# Worked Trials: A Nanobody Against a YybH Family Protein

The target is a bacterial YybH family protein; the chain shown may be one domain of it. The binder is a nanobody of 124 residues. All the structures and binding outcomes here are computed, and none has been measured in a laboratory. Numbering simply counts along each chain as shown.

Target sequence: MTEVFQRGDVDAVLSHYTEDAAVAFEPGKPVSGAAALRAGFEAFAAVTPVFHYDRGHDVMISGDVAVHIAPWTMTGTAPGGTAITEQGLSVATLRRQPDTTWKIAVDNPYGDHLLTAME

Starting binder sequence: QVQLVESGGGLVQAGGSLRLSCAASGRTFSPFYMGWFRQAPGKEREFVAAINSIFGSTYYADSVKGRFTISRDNAKNTVYLQMNSLKPEDTAVYYCAANFFPPRSTKAENYDYWGQGTQVTVSS

In silico complex, binder last:
């Protein structure tokens, strides 16, 4: 996923998602549908992001459902050369497909956003 | 190479309305968020409102919810802030801002590009 984002190949990224997948490109605001997902991934790719998962991950599997949890950091470049750094907690739900491969059904890079929003 | 230009500021009576505009230069300028901050004399810049350029979702500071409306015109690469029911405490320099990745907070340090500011003064 990080390597594919760096190359900017949105079609390859989408191949890892279920047809009905939801992705939260904004904290707490998931979107669905191929056009929306493509638009969101194209926007993310525009800053040539590099994601790092240096703190590891948890994977929990029950039947045809899996949850993947990983803290991430990201570096990227805005138009004009401005450096971007960000961080978050990826919480992704995966679904086993009929061909036994796993695809992402819900992708939430901002899994900790309610903790950081400060009630 | 990237410029944000505000307009529409001025003097207005309390209870009145103003509409601010922020035009972004560049045919390839496609920020993830565009929005507004304001700074009153002796205070830090504070978040006012933002809109997502891709999905159209909007965000407002609690102090302006229900009174201010942010909108966009992607064909003109412009965002607008409609300010209604203005109060003297809305008096500030209003800055247009943009960033290219979702920030974790509404702090000014998370925005990449800034306009020069436009003065809004609300008289009692």
């Amino acid at each position: 996923m990080t390597e594919v984002f760096q190359r900017g190949d949105v079609d390859a990224v989408l191949s890892h998602y279920t047809e009905d997948a939801a992705v939260a490109f904004e904290p707490g605001k998931p979107v669905s549908g191929a056009a929306a997902l493509r638009a969101g991934f194209e926007a993310f790719a525009a800053v040539t992001p590099v994601f790092h998962y240096d703190r590891g991950h948890d994977v929990m599997i029950s039947g045809d459902v899996a949850v993947h949890i990983a803290p991430w950091t990201m570096t990227g470049t805005a138009p004009g050369g401005t450096a971007i750094t960000e961080q978050g907690l990826s919480v992704a739900t995966l679904r086993r497909q009929p061909d036994t491969t796993w695809k992402i059904a819900v992708d939430n890079p901002y899994g900790d956003h309610l903790l950081t929003a400060m009630e | 190479q990237v410029q944000l230009v505000e307009s529409g500021g001025g003097l207005v009576q309390a209870g009145g309305s103003l509409r601010l505009s922020c035009a972004a230069s560049g045919r390839t300028f496609s920020p993830f968020y565009m929005g507004w901050f304001r700074q009153a004399p002796g205070k830090e810049r504070e978040f006012v409102a933002a809109i997502n350029s891709i999905f159209g979702s909007t965000y407002y500071a609690d102090s302006v919810k229900g009174r201010f409306t942010i909108s966009r015109d992607n064909a003109k690469n412009t965002v607008y802030l409609q300010m209604n029911s203005l109060k003297p405490e809305d008096t500030a320099v209003y800055y247009c801002a943009a960033n290219f990745f979702p920030p974790r907070s509404t702090k000014a340090e998370n925005y990449d590009y800034w306009g020069q500011g436009t003065q809004v003064t609300v008289s009692s």

The starting design is the first baseline. In its modelled pose, F32 and Y33 (CDR1) meet the target around F25, E26, A43 and F44. In CDR2, F55 sits among the target's F25, V31, A36 and G40, I54 lies against A39 and A43, and N52, S57 and Y59 gather at E26. In CDR3, F100 and F101 cover a largely hydrophobic patch that includes V47, M74 and A78, while R104 pairs with the target's D112.

Each trial makes two substitutions in the current baseline. If the prediction improves, both are carried forward; otherwise the baseline stays.

## Trial 1

Problem: Y33 hydrogen-bonds to the target's E26 and packs against it, and N52 also rests on E26. Should I expect Y33H with N52S to boost binding?

Solution: No, expect a decline; the baseline stays. H33 keeps the modelled hydrogen bond but loses the packing, and S52 only grazes E26. P102 gains contact with E26, apparently too little to compensate. Both new side chains are smaller, which probably thins the cover over E26.

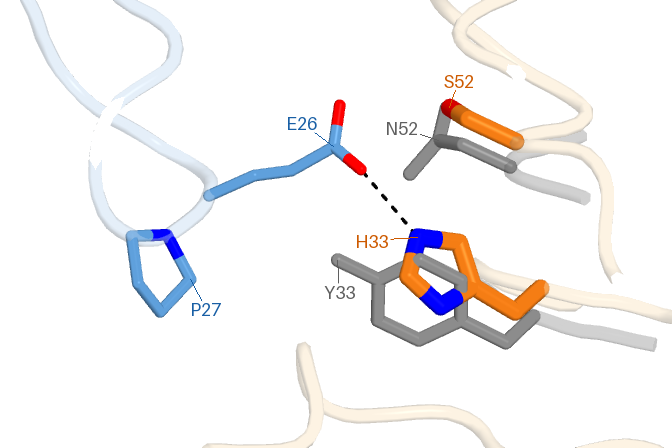
Y33H and N52S beside target residues E26 and P27, with old side chains gray, new ones orange and target residues blue. Dashes in these pictures mark polar contacts in a single prediction; the text counts only contacts that most of the models share.

## Trial 2

Problem: F101 packs against the target's F44, W72, M74 and E86, while P103 makes only slight contact with E86. Tell me plainly whether F101W with P103M helps or harms the binder's binding.

Solution: Neither, really, by prediction, so the baseline stays. W101 keeps F44, M74 and E86, gives up W72, and adds V47, P49 and F51. M103 now packs on E86, and R104 on T116. The larger aromatic ring seems to be accommodated, but the added contacts bring no predicted gain.

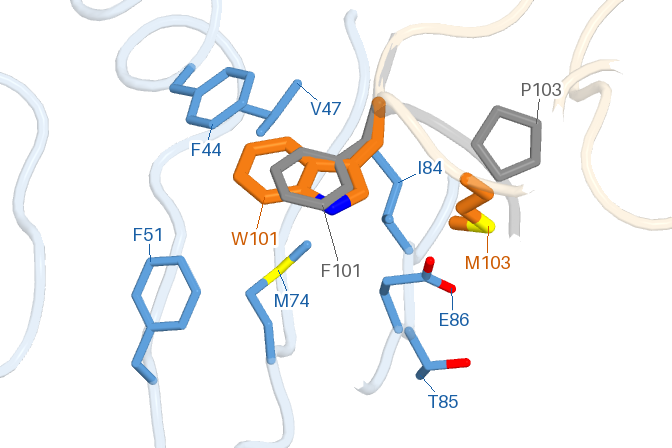
F101W and P103M near target residues F44, V47, F51, M74, I84, T85 and E86.

## Trial 3

Problem: F32 packs against the target's F25, E26, A43 and F44, and I54 against A39 and A43. Does F32H with I54Y improve binding to the target?

Solution: No, the pair is predicted to make binding worse, and neither substitution is kept. H32 holds only A43, by packing and by a hydrogen bond to its backbone. Y54 also keeps A43 but loses A39. Histidine is more polar than phenylalanine, a likely handicap in this mostly hydrophobic spot, though the pair leaves the blame unassigned.

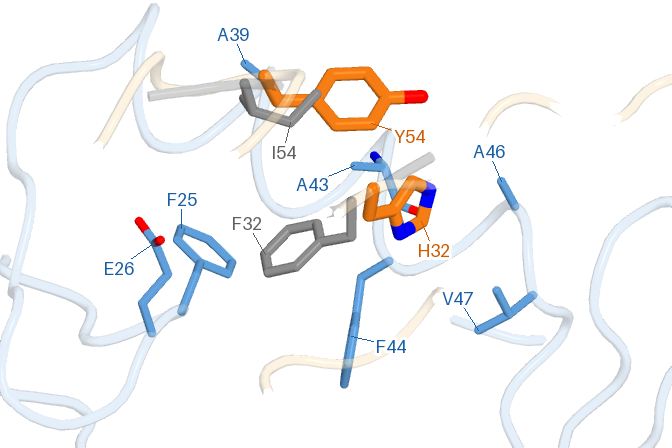
F32H and I54Y near target residues F25, E26, A39, A43, F44, A46 and V47.

## Trial 4

Problem: F55 is surrounded by the target's F25, V31, A36 and G40, and P102 touches F44 and Y110. Is the F55Y, P102L variant worth synthesizing if my goal is tighter predicted binding?

Solution: Probably not; predicted binding looks unchanged, and the baseline stays. Y55 still packs on F25, V31 and A36, and hydrogen-bonds to the backbone of A36 and G40. L102 trades F44 for E26 while keeping Y110. Tyrosine retains the aromatic ring, which may be why the change is tolerated.

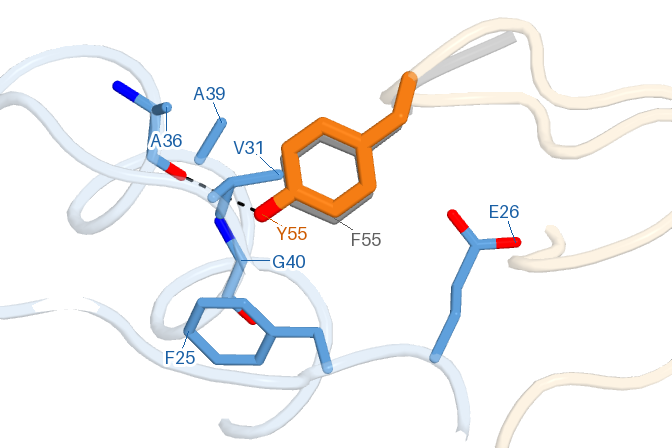
F55Y near target residues F25, E26, V31, A36, A39 and G40.

## Trial 5

Problem: F55 has the same hydrophobic surroundings as before, and Y113 hydrogen-bonds to the backbone of the target's P79. Should I expect F55R with Y113R to boost binding?

Solution: No, expect a steep decline; the baseline stays. The model settles on no reliable pose, so there are no new contacts to interpret. A likely factor is the placing of positive charge where F55 met mainly nonpolar side chains, but Y113R may share the blame.

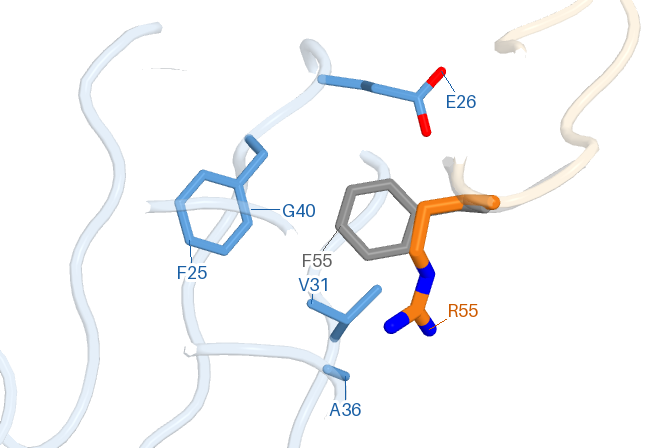
F55R laid onto the earlier design's pose, near target residues F25, E26, V31, A36 and G40.

## Trial 6

Problem: S105 and K107 lie in CDR3, and neither holds a steady contact with the target. Tell me plainly whether S105P with K107R helps or harms the binder's binding.

Solution: It helps, by prediction, and both substitutions enter the baseline. P105 still makes no steady contact, R107 only brushes the target's T116 and E119, and F32 even loses F44. Arginine's positive charge may suit E119, but these contacts do not really explain the gain, nor show which substitution matters.

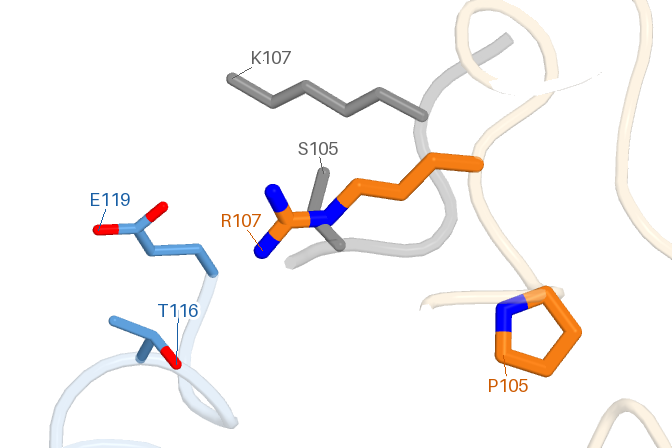
S105P and K107R near target residues T116 and E119.

## Trial 7

Problem: N52 packs on the target's E26; Y59 hydrogen-bonds to E26 and packs on K29. Does N52Y with Y59L improve binding to the target?

Solution: No, it is predicted to make binding far worse, and the baseline stays. Without a dependable pose, the new contacts cannot be read. Tyrosine is much bulkier than asparagine and may fit poorly at 52, but this pair cannot separate that from the loss of Y59.

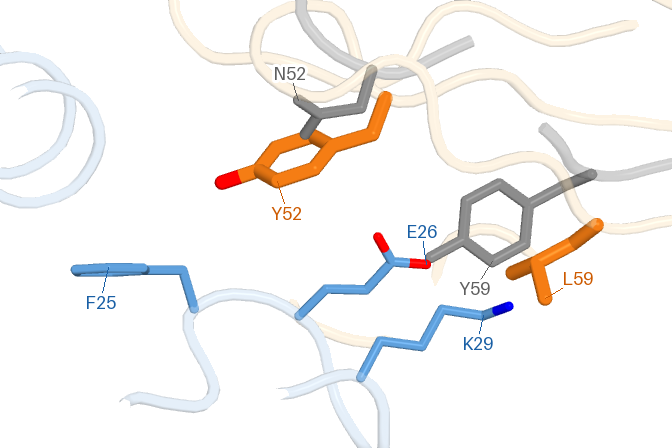
N52Y and Y59L near target residues F25, E26 and K29.

## Trial 8

Problem: In the current baseline P102 packs on the target's E86, and P103 on P27 and Y110. Is the P102V, P103G variant worth synthesizing if my goal is tighter predicted binding?

Solution: No, it is predicted to bind less well; both prolines stay. V102 keeps E86. G103 swaps its packing for backbone hydrogen bonds to E86 and Y110. F100 gains A78, while F101 loses E86. Glycine has no side chain to cover P27, which may contribute to the decline.

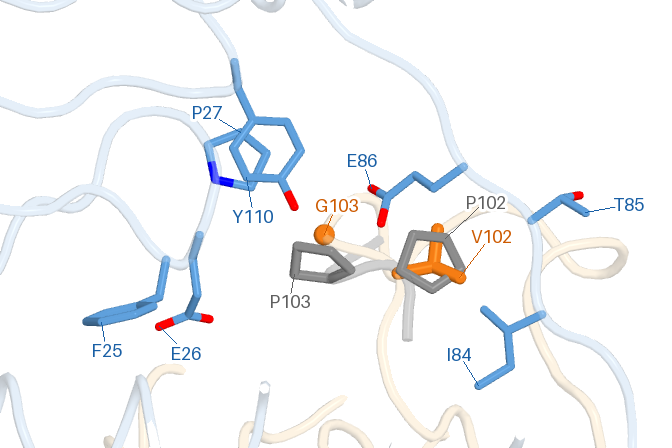
P102V and P103G near target residues F25, E26, P27, I84, T85, E86 and Y110.

## Trial 9

Problem: I54 packs on the target's A39 and A43, and R107 lightly touches T116 and E119. Should I expect I54V with R107K to boost binding?

Solution: No, expect no change in predicted binding; the baseline stays. V54 keeps A39 but loses A43, and K107 retains only a faint contact with E119. Both swaps preserve the residue's character, hydrophobic at 54 and positive at 107, which plausibly explains the flat result.

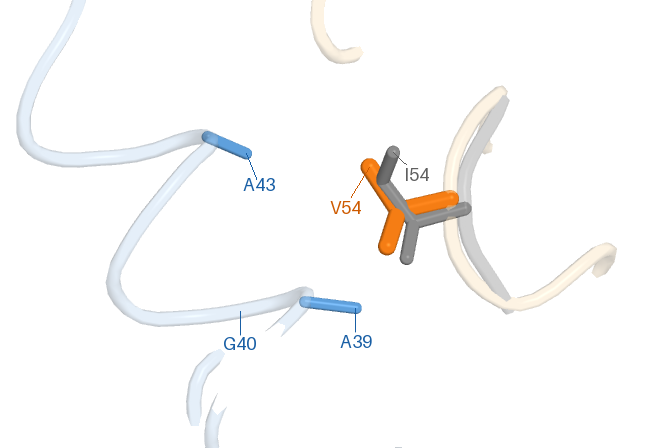
I54V near target residues A39, G40 and A43.

## Trial 10

Problem: Y59 hydrogen-bonds to the target's E26 and packs on K29, while Y113 hydrogen-bonds to the backbone of G80. Tell me plainly whether Y59F with Y113H helps or harms the binder's binding.

Solution: Neither, really, as far as the model can tell, so the baseline stays. F59 gives up the bond to E26 but still packs on K29. H113 makes only light contact with P79 and G80. Neither lost hydrogen bond appears essential, perhaps because Y33 and S57 also reach E26.

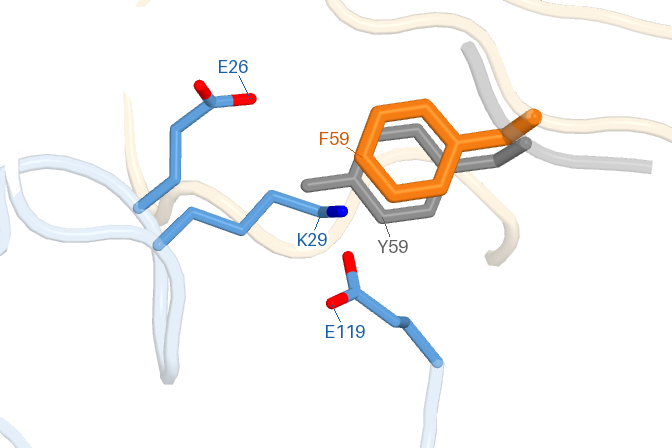
Y59F near target residues E26, K29 and E119.

## Trial 11

Problem: F100 packs on the target's V47 and P79, and P103 on P27 and Y110. Does F100V with P103M improve binding to the target?

Solution: No, the prediction is much worse binding, and the baseline stays. V100 keeps only P79, and M103 moves to I84. The whole pose shifts: F32 loses E26 and I54 loses both alanines, while S57 gains K29, F101 gains P49 and P102 gains F44. Valine is much smaller than phenylalanine, so it probably fills the space near V47 poorly.

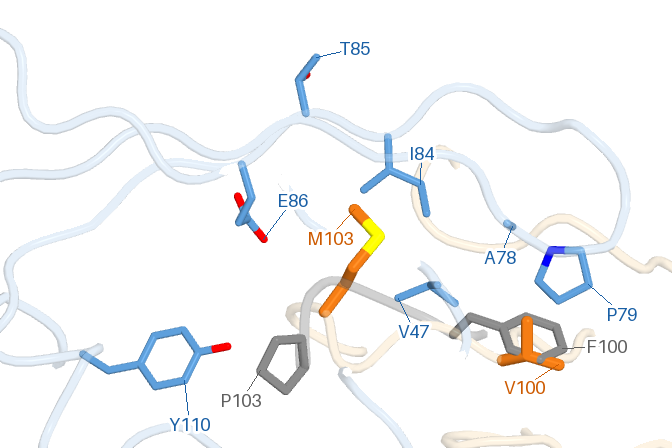
F100V and P103M near target residues V47, A78, P79, I84, T85, E86 and Y110.

## Trial 12

Problem: Y33 bonds to and packs on the target's E26; F101 packs on F44, V47, M74, I84 and E86. Is the Y33Q, F101L variant worth synthesizing if my goal is tighter predicted binding?

Solution: No, it is predicted to bind far less well, and the baseline stays. Q33 scarcely meets E26, and L101 loses I84 and E86. New contacts from S57 to K29 and from R104 to T116 do not rescue the prediction. Both substitutions remove an aromatic ring, a plausible shared cause.

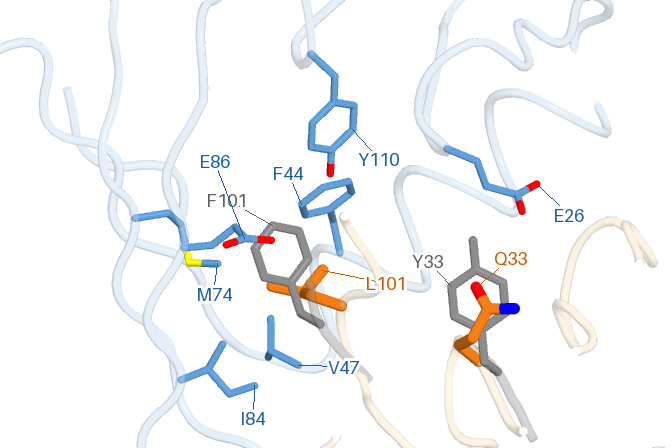
Y33Q and F101L near target residues E26, F44, V47, M74, I84, E86 and Y110.

## Trial 13

Problem: F100 packs on the target's V47 and P79, and P102 on E86. Should I expect F100L with P102A to boost binding?

Solution: No, expect a decline; the baseline stays. L100 turns to A78 and T82, and A102 hardly meets E86. F32 gains F44, P103 gains E86, and T58 forms a backbone hydrogen bond to K29, yet the predicted balance is negative. Both new side chains are smaller, which likely costs coverage.

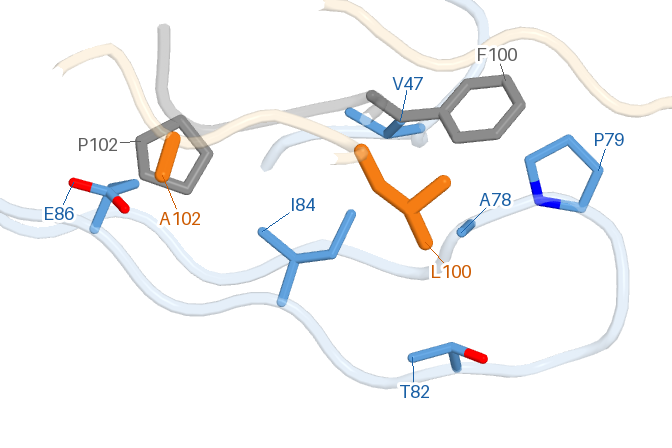
F100L and P102A near target residues V47, A78, P79, T82, I84 and E86.

## Trial 14

Problem: F32 packs on the target's F25, E26 and A43, while T106 has no steady contact. Tell me plainly whether F32Y with T106F helps or harms the binder's binding.

Solution: It harms binding badly, by prediction, and F32 and T106 stay. Y32 exchanges its packing for a hydrogen bond to the backbone of F25, and F106 still finds no steady partner. P103 gains E86, and R104 gains a salt bridge with the target's D112. The added hydroxyl may suit this hydrophobic spot poorly, but T106F could also contribute.

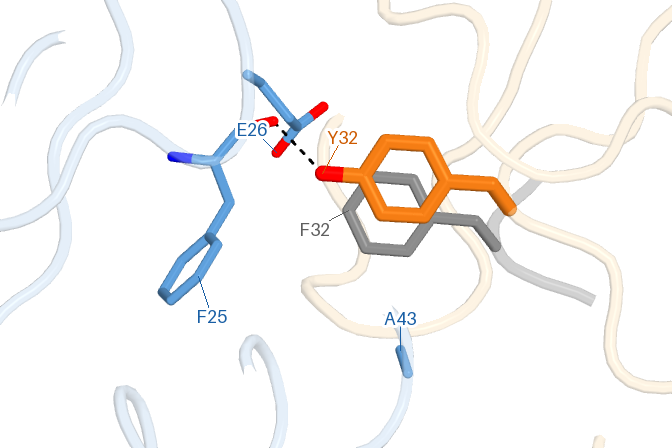
F32Y near target residues F25, E26 and A43.

## Trial 15

Problem: F100 packs on the target's V47 and P79, and P103 on P27 and Y110. Does F100W with P103S improve binding to the target?

Solution: No, predicted binding gets worse, and the baseline stays. W100 gains A78 but loses V47. S103 packs on E86 and makes a backbone hydrogen bond to Y110. P102 leaves E86 for F44 and a backbone bond to Y110, while R104 pairs with the target's D112. Serine is smaller and more polar than proline, perhaps a poorer cover for P27.

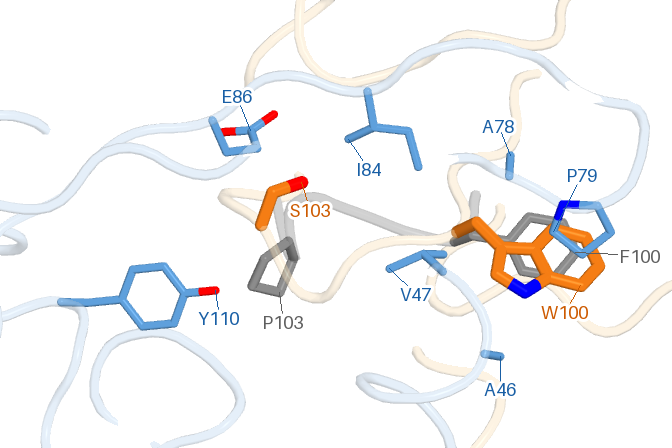
F100W and P103S near target residues A46, V47, A78, P79, I84, E86 and Y110.

## Trial 16

Problem: I54 packs on the target's A39 and A43; Y59 bonds to E26 and packs on K29. Is the I54Y, Y59A variant worth synthesizing if my goal is tighter predicted binding?

Solution: Probably not; binding looks unchanged in the prediction, and the baseline stays. Y54 holds both alanines, whereas A59 has no steady contact. Alanine is too small to replace tyrosine's contacts, so the flat result suggests that those contacts contribute little.

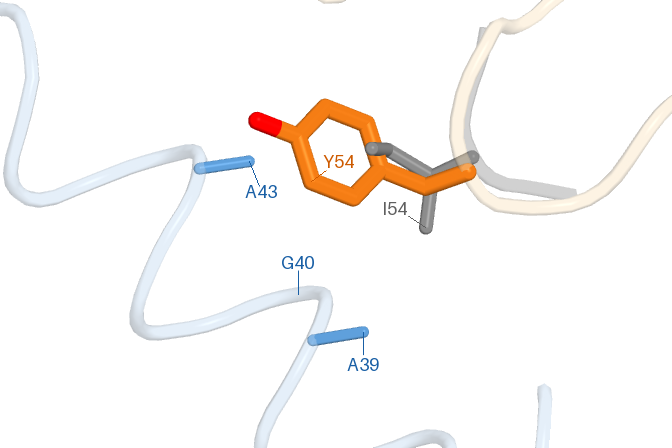
I54Y near target residues A39, G40 and A43.

## Trial 17

Problem: Y59 again bonds to the target's E26 and packs on K29. The binder's own D112 lightly touches the target's A78 and T82. Should I expect Y59F with D112H to boost binding?

Solution: Yes, a boost is likely, and both substitutions join the baseline. F59 keeps K29 without the bond to E26, and H112 now packs on A78. Replacing a negatively charged side chain beside nonpolar A78 may help. Y59F was neutral alongside Y113H, which hints at D112H, but neither substitution is tested alone.

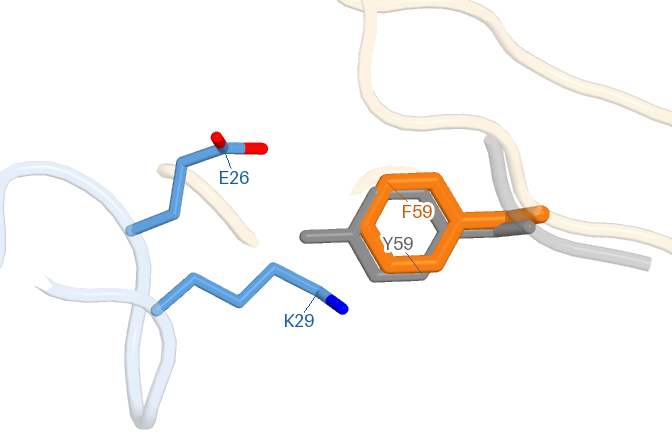
Y59F near target residues E26 and K29.

## Trial 18

Problem: I54 packs on the target's A39 and A43, and T106 has no steady contact. Tell me plainly whether I54V with T106R helps or harms the binder's binding.

Solution: Neither, really, on the computed evidence, so the baseline stays. V54 keeps A39 and loses A43, as in Trial 9, and R106 finds no steady contact. Valine remains hydrophobic, which probably suffices here.

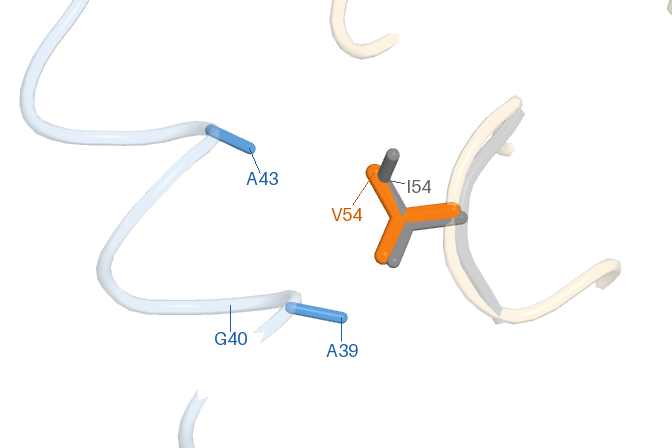
I54V near target residues A39, G40 and A43.

## The Final Design

The best design overall is the baseline set in Trial 17. It carries S105P, K107R, Y59F and D112H, and is predicted to bind far better than the starting design.

Final binder sequence: QVQLVESGGGLVQAGGSLRLSCAASGRTFSPFYMGWFRQAPGKEREFVAAINSIFGSTFYADSVKGRFTISRDNAKNTVYLQMNSLKPEDTAVYYCAANFFPPRPTRAENYHYWGQGTQVTVSS

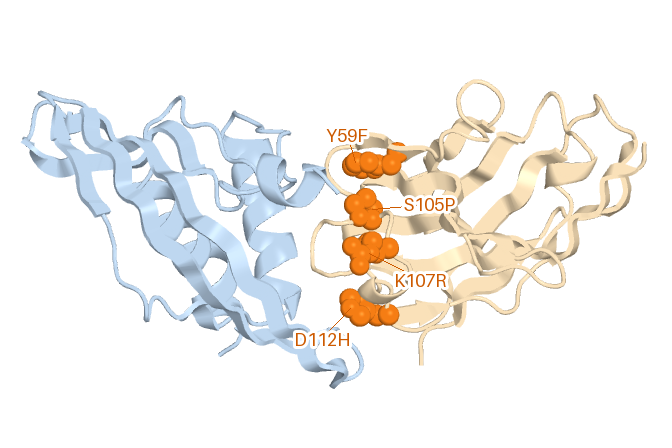
The whole final complex, with the target pale blue, the binder pale orange, and the side chains that differ from the start shown as orange spheres.

## What This Target Wants from a Binder

The predictions favor an aromatic, largely hydrophobic core. Position 32 favors phenylalanine: the histidine and tyrosine variants both fared worse, each in a pair. Position 33 favors tyrosine against the target's E26, and position 55 an aromatic ring, either phenylalanine or tyrosine. F100 looks hard to replace, since valine, leucine and tryptophan all came in losing pairs. At 101, tryptophan was tolerated, while leucine appeared in a losing pair.

Other positions are more forgiving. Position 54 accepts valine and, in one of two pairings, tyrosine. Position 59 does not seem to need its hydroxyl. N52 is best left alone, as are P102 and P103, although leucine at 102 and methionine at 103 each passed once in a neutral pair.

At the CDR3 edge, proline at 105, arginine at 107 and histidine at 112 came with the predicted gains, but their separate shares are unknown; lysine at 107 did about as well in a later pair. What to avoid, on this evidence, is shrinking the aromatic core, adding polarity to it beyond the hydroxyl that 55 tolerates, and placing arginine at 55 or 113. Because nearly every lesson comes from paired substitutions, single changes would be the natural next test.